# A minibinder against an anti-sigma factor antagonist

The binder covered a mostly helical face of its target, an anti-sigma factor antagonist, where a hydrophobic patch lay among polar and charged side chains.

Target sequence: MTDPSDETIAVGRSLVARGSGEMDYVTEPVFGPQFKVLIARADRFVVLDPSAVSFCDSAGLSVLLGGGRQADASGAVLVLACVPEPLRRILEMTGADQVLRVFDTVTDAEAVFGG

Starting binder, 94 residues: SPKEKYGKHAIKEFKNTVKDYPNEKFIARYGLFFLKTMVDYGFLKENIIELLKIILKEVSEETKKEVKKELIEILESSKYEEKEEAIEEVKKIQ

At the outset, the binder's second helix lay across target Leu61, Leu65, Ile90 and Met93. Its first helix reached target Arg69, and several of its aromatic rings met target Tyr25.

All structures and changes in binding were computed, not measured. Each step mutated the baseline, meaning the best binder so far, and was compared with it.

## Step 1

The variant with serine in place of Phe33 was predicted to be far less able to bind. From helix 2, the phenylalanine had rested against target Asp57, Ser58, Leu61, Ile90, Met93 and Thr94. The variant could not be placed reliably, probably because a small hydroxyl side chain cannot cover so much nonpolar surface. The baseline stood.

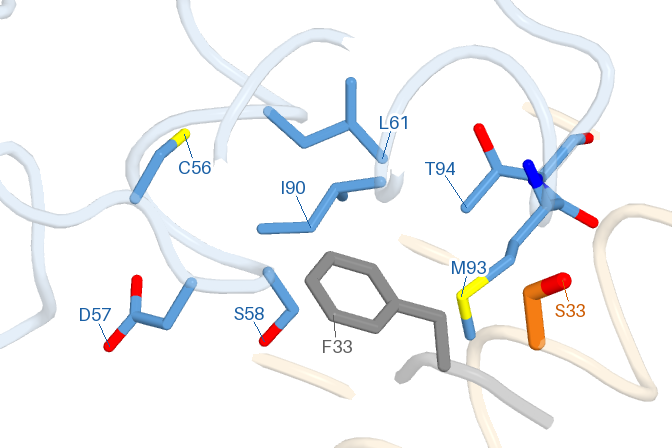
Serine (orange) in place of binder Phe33 (gray), with target residues including Leu61, Ile90 and Met93 (blue). Throughout, dashed lines are the polar contacts of just the one model drawn; the text follows the consensus of the predictions, so the two can differ.

## Step 2

The computed consequence of aspartate in place of Phe33 was weakened binding. No dependable complex emerged, but a carboxylate would presumably be costly to bury where the ring had been. Nothing in the contacts explained why it fared less badly than serine. Phe33 stayed.

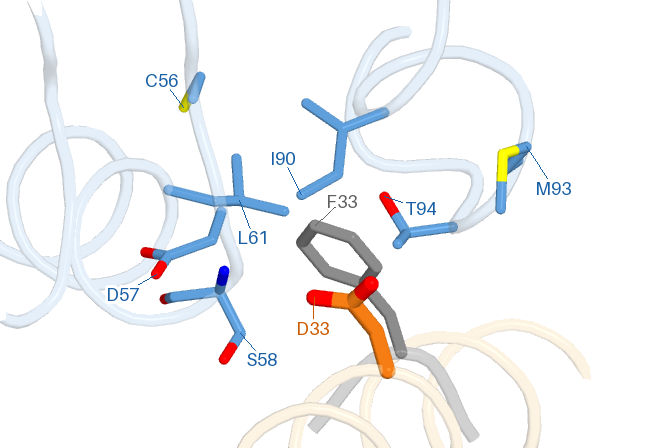
Aspartate in place of binder Phe33, with target Asp57, Leu61 and Met93.

## Step 3

Methionine in place of Tyr6, serine in place of Glu13, tyrosine in place of Asn16 and valine in place of Phe33 were together predicted to be highly detrimental, and were dropped.

Tyr6 had leaned on target Tyr25, while Glu13 had formed a salt bridge with target Arg69, which Asn16 only grazed. The new arrangement was uncertain. Losing the Phe33 ring was a plausible cause, though inseparable from the other mutations.

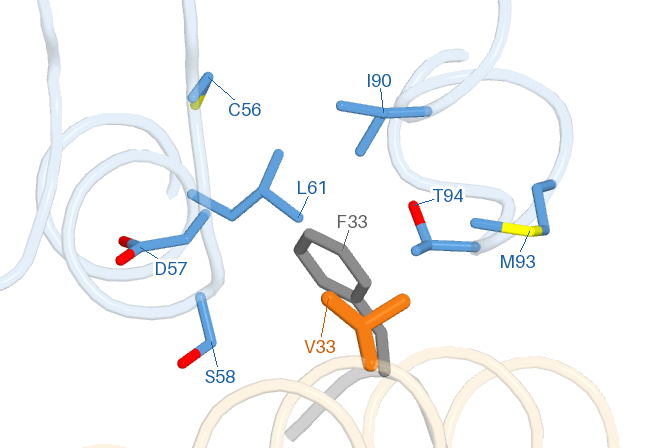
Valine in place of binder Phe33, with target Leu61, Ile90 and Met93.

## Step 4

Glutamine in place of Ala10 was expected to leave the binder better able to bind. The helix 1 alanine had made no lasting contact, whereas glutamine just reached target Ser58 and Ala59. Its longer, polar side chain may have suited this edge of the interface. The variant became the baseline.

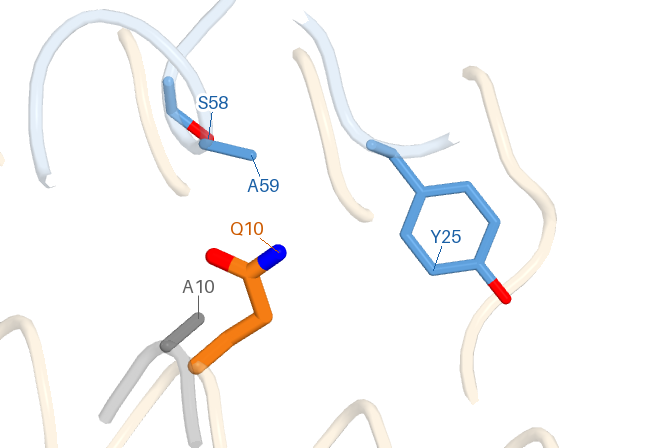
Glutamine in place of binder Ala10, with target Tyr25, Ser58 and Ala59.

## Step 5

The modelled consequence of alanine in place of Ile48 was strengthened binding. Neither residue kept contact with the target from helix 3, and binder Arg29 lost a hydrogen bond to the backbone of target Glu92, so the contacts did not explain the gain. Ala48 was carried forward.

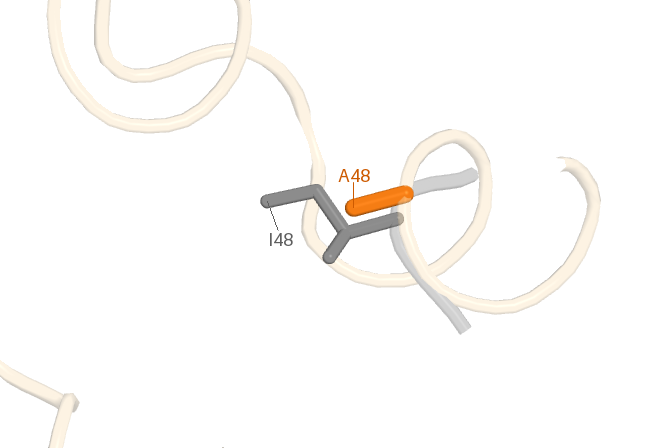
Alanine in place of binder Ile48, with no target residue near enough to show.

## Step 6

Leucine in place of Glu13 was predicted to be strongly detrimental to binding. The salt bridge from helix 1 to target Arg69 gave way to packing against target Ala59 and Ser62. Binder Thr17 lost its hydrogen bond to Arg69 and binder Gln10 left Ala59, although binder His9 gained a hydrogen bond to target Glu28. A hydrophobic side chain seemed ill suited to these largely polar surroundings, and Glu13 remained.

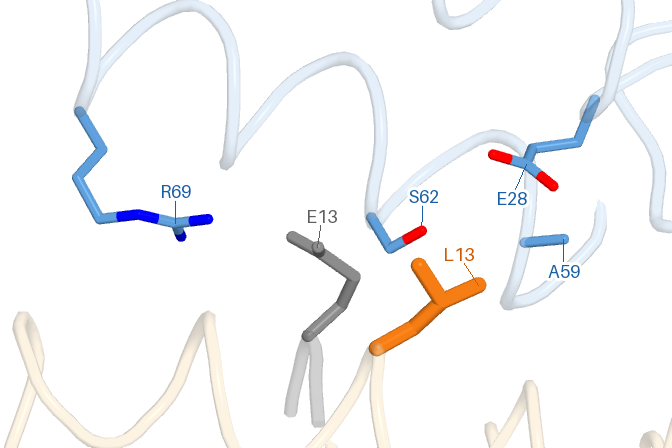
Leucine in place of binder Glu13, with target Glu28, Ala59, Ser62 and Arg69.

## Step 7

With glutamate in place of Lys12, the binder was expected to bind about as well as before. Neither side chain engaged the target steadily from helix 1, which probably made the charge reversal tolerable. The baseline kept lysine.

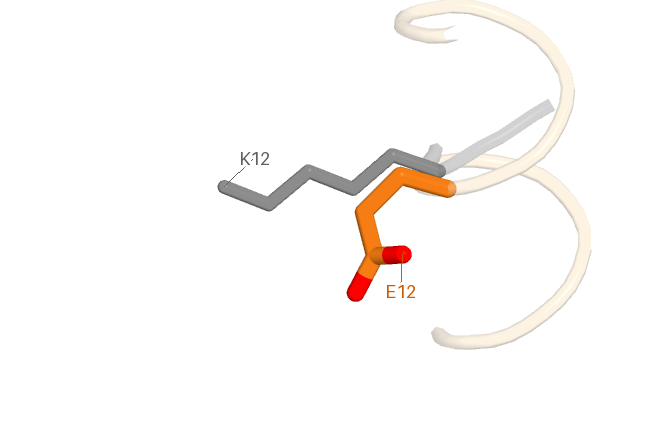
Glutamate in place of binder Lys12, with no target residue close enough to appear.

## Step 8

Isoleucine in place of Pro2, valine in place of Tyr6, tryptophan in place of Glu13 and arginine in place of Tyr21 greatly weakened predicted binding, and none was kept.

In the binder's loops, Pro2 had brushed target Tyr25, Tyr6 had rested on it, and Tyr21 had lain against target Arg69 and Val99. No trustworthy placement was found. Removing Arg69's acidic partner while adding a positive charge nearby may have hurt, as may tryptophan's bulk.

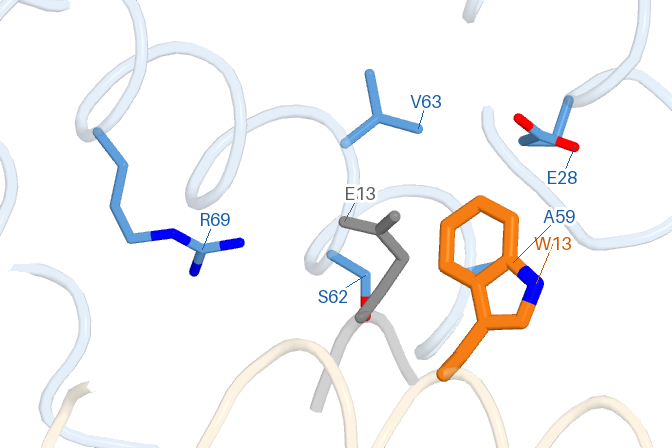
Tryptophan in place of binder Glu13, with target Glu28, Ser62 and Arg69.

## Step 9

Alanine in place of Tyr6, aspartate in place of Glu13, leucine in place of Phe26 and threonine in place of Ile27 were jointly predicted to be beneficial, and all entered the baseline.

Ala6 gave up contact with target Tyr25, which binder Gln10 now met. The shorter Asp13 traded the salt bridge for a hydrogen bond to target Ser62. On helix 2, Leu26 still touched target Ala96 and Val99 but no longer Leu65 or Gly95, and position 27 stayed out of contact.

Binder Tyr21 gained hydrogen bonds to the backbone of target Gly68 and Arg69, while binder Thr17 and Thr37 lost theirs to target Arg69 and Ser58, respectively. The interface may have settled into a better fit, but no single mutation could be credited.

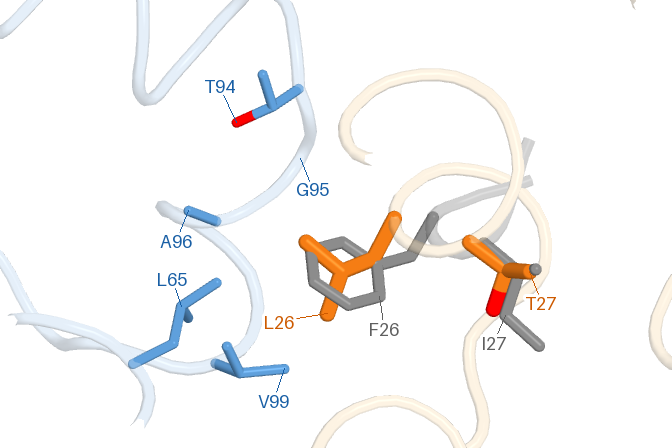
Leucine in place of binder Phe26 and threonine in place of Ile27, with target Leu65, Ala96 and Val99.

## Step 10

Valine in place of Thr17, arginine in place of Lys25, arginine in place of Tyr41 and serine in place of Ile93 were expected to leave the binder much less able to bind. The baseline was unchanged.

Val17 still met target Leu65, and Arg25 kept a hydrogen bond to the backbone of target Glu92 but left Gly95. Arg41 formed a salt bridge with target Asp57, without the tyrosine's packing against target Tyr25. Position 93 made no steady contact. Binder Asp13 lost its bond to target Ser62 and sat near target Glu28, so charge repulsion may have compounded the lost packing.

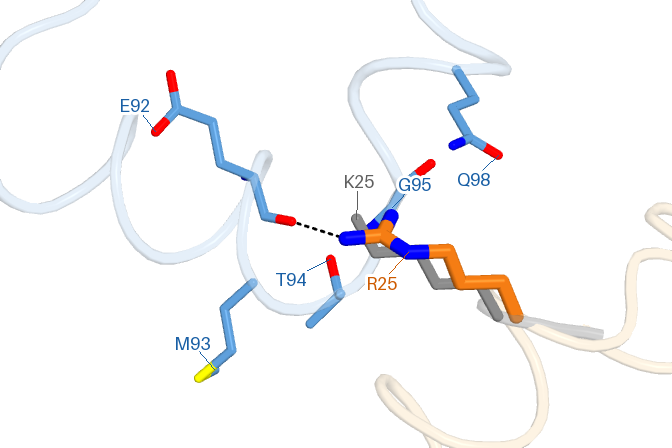
Arginine in place of binder Lys25, with target Glu92, Gly95 and Gln98.

## Step 11

The computed consequence of phenylalanine in place of Gln10, histidine in place of Asn23, serine in place of Lys25 and valine in place of Tyr30 was sharply weakened binding. The set was discarded.

Phe10 met target Ser58 instead of Tyr25. His23 lost the loop's hydrogen bond to target Gln98, and Ser25 no longer reached target Glu92 or Gly95. Where Tyr30 had covered target Leu61, Leu65 and Thr94, valine only skimmed Thr94. These losses probably outweighed new hydrogen bonds from binder Arg29 and Thr37.

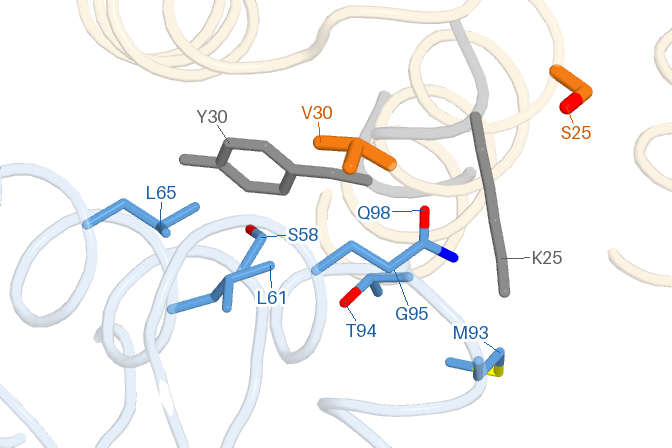
Valine in place of binder Tyr30 and serine in place of Lys25, with target Leu61, Leu65, Thr94 and Gly95.

## Step 12

Lysine in place of His9 was predicted to be detrimental to binding. The helix 1 histidine had hydrogen-bonded to target Glu28, which lysine scarcely reached despite its opposite charge. Binder Tyr21 also lost its bonds to the target backbone. Geometry apparently mattered more than charge here, and His9 stayed.

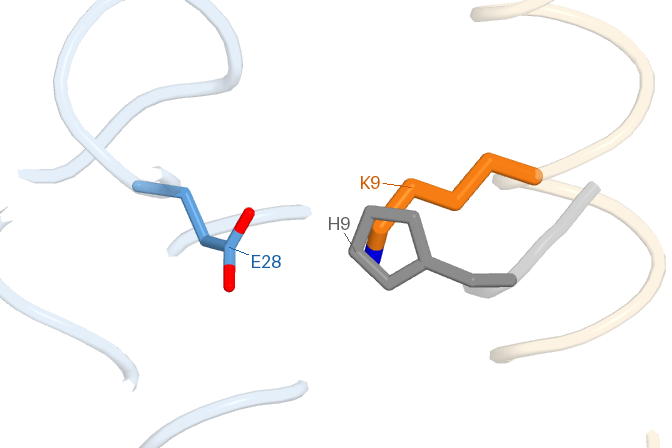
Lysine in place of binder His9, with target Glu28.

## Step 13

With valine in place of Thr17, this time alone, the binder was expected to be less able to bind. Valine, similar in size but lacking the hydroxyl, kept contact with target Leu65 and added Arg69. Binder Thr37 regained its hydrogen bond to target Ser58, but binder Asp13 lost its bond to target Ser62, perhaps through a shift of helix 1. Threonine was retained.

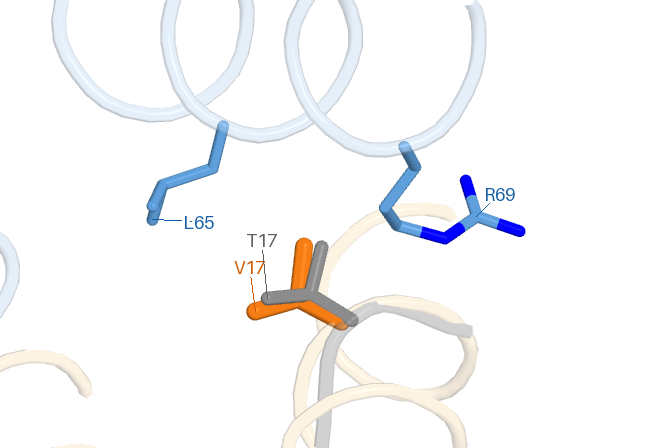
Valine in place of binder Thr17, with target Leu65 and Arg69.

## Step 14

Alanine in place of Gln10, methionine in place of Lys25, phenylalanine in place of Tyr30 and arginine in place of Tyr41 weakened modelled binding and were not adopted.

Ala10 and Arg41 both still touched target Tyr25, and Arg41 formed salt bridges with target Asp24 and Asp57. Phe30 exchanged target Leu61 for Ala96, while Met25 left the interface. Binder Asp13 and Tyr21 also lost hydrogen bonds, suggesting that the added salt bridges could not offset losses elsewhere.

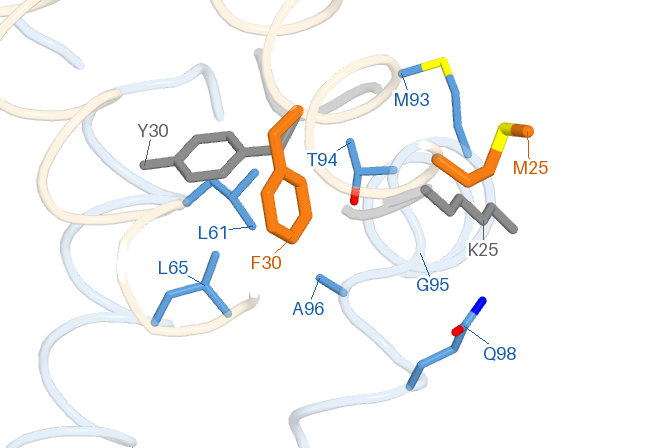
Phenylalanine in place of binder Tyr30 and methionine in place of Lys25, with target Leu65, Thr94 and Ala96.

## Step 15

Alanine in place of Phe34 was predicted to be roughly neutral for binding. The helix 2 ring had rested only on target Ser58, which alanine still grazed. Binder Gln10 gained a hydrogen bond to that serine as other contacts rearranged. The ring appeared dispensable, though the baseline kept it.

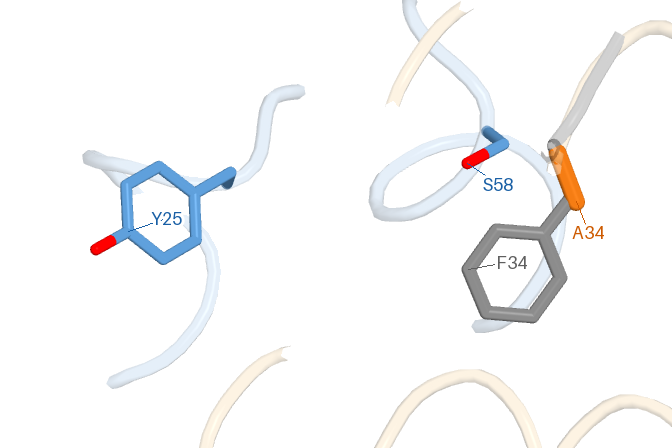
Alanine in place of binder Phe34, with target Tyr25 and Ser58.

## Step 16

Serine in place of Tyr30 was expected to leave the binder far less able to bind. From helix 2, serine reached target Thr94 but neither Leu61 nor Leu65. Lost hydrophobic cover was the likely cause, despite added contacts from binder Ala6, Phe34 and Thr37. Tyr30 stayed.

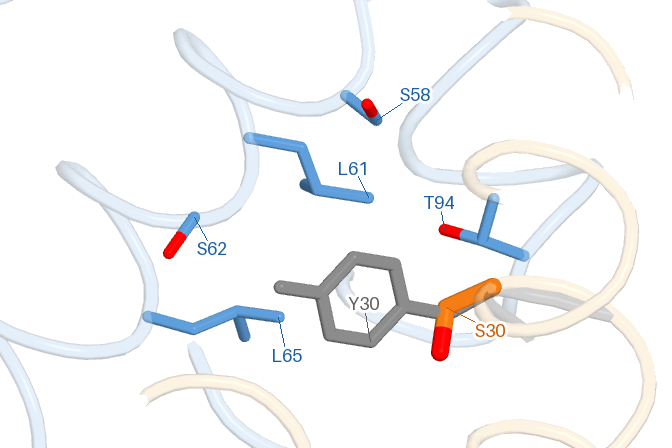
Serine in place of binder Tyr30, with target Leu61, Leu65 and Thr94.

## Step 17

The predicted consequence of arginine in place of His9, isoleucine in place of Gln10, tyrosine in place of Thr17 and leucine in place of Asn23 was greatly weakened binding, so the baseline stood.

The original residues had met target Glu28, Tyr25, Leu65 and Gln98, respectively. The variant had no reliable bound structure, so crowding at position 17 and lost hydrogen bonds remained conjectures.

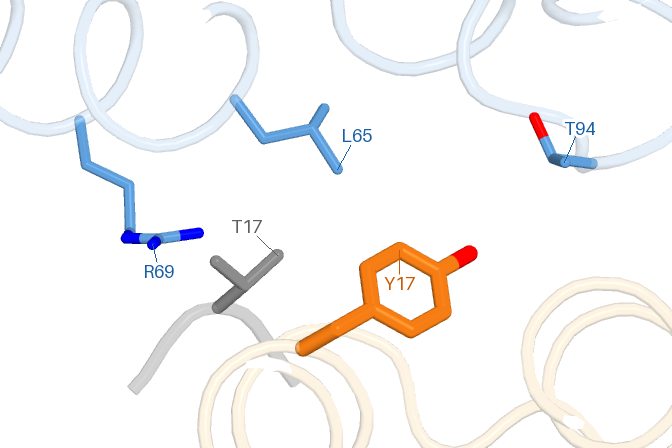
Tyrosine in place of binder Thr17, with target Leu65, Arg69 and Thr94.

## The final design

The best design came from step 9 and was predicted to bind far better than the start, with a confidently modelled interface. Its new residues were Ala6, Gln10, Asp13, Leu26, Thr27 and Ala48.

Final sequence: SPKEKAGKHQIKDFKNTVKDYPNEKLTARYGLFFLKTMVDYGFLKENAIELLKIILKEVSEETKKEVKKELIEILESSKYEEKEEAIEEVKKIQ

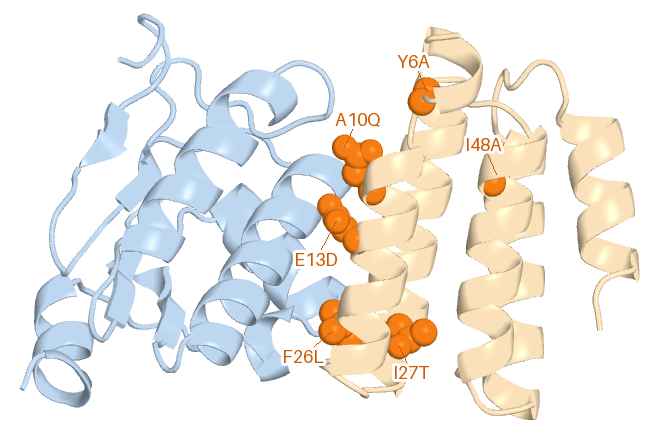
The final complex, with the target in pale blue, the binder in pale orange and side chains that differ from the start as orange spheres.

## What this target wants from a binder

The predictions favored large aromatic side chains at binder positions 30 and 33, covering target Leu61, Leu65, Ile90, Met93 and Thr94. Neighboring binder position 34 needed no ring.

Around that core they favored polar binder residues: His9 at target Glu28, Gln10 near target Tyr25, an acidic residue at position 13, and threonine over valine at position 17. The best model also paired binder Tyr21 with target Gly68, Arg69 and Asp72, binder Asn23 with target Gln98, binder Lys25 with the target Glu92 backbone, and binder Tyr41 with target Tyr25 and Asp57. Those four binder positions were never mutated alone, so their individual worth remained uncertain.

The predictions disfavored small polar residues in the aromatic core, a hydrophobic residue at binder position 13, and lysine at position 9. Extra salt bridges did not guarantee a computed gain when packing and hydrogen bonds were lost alongside them.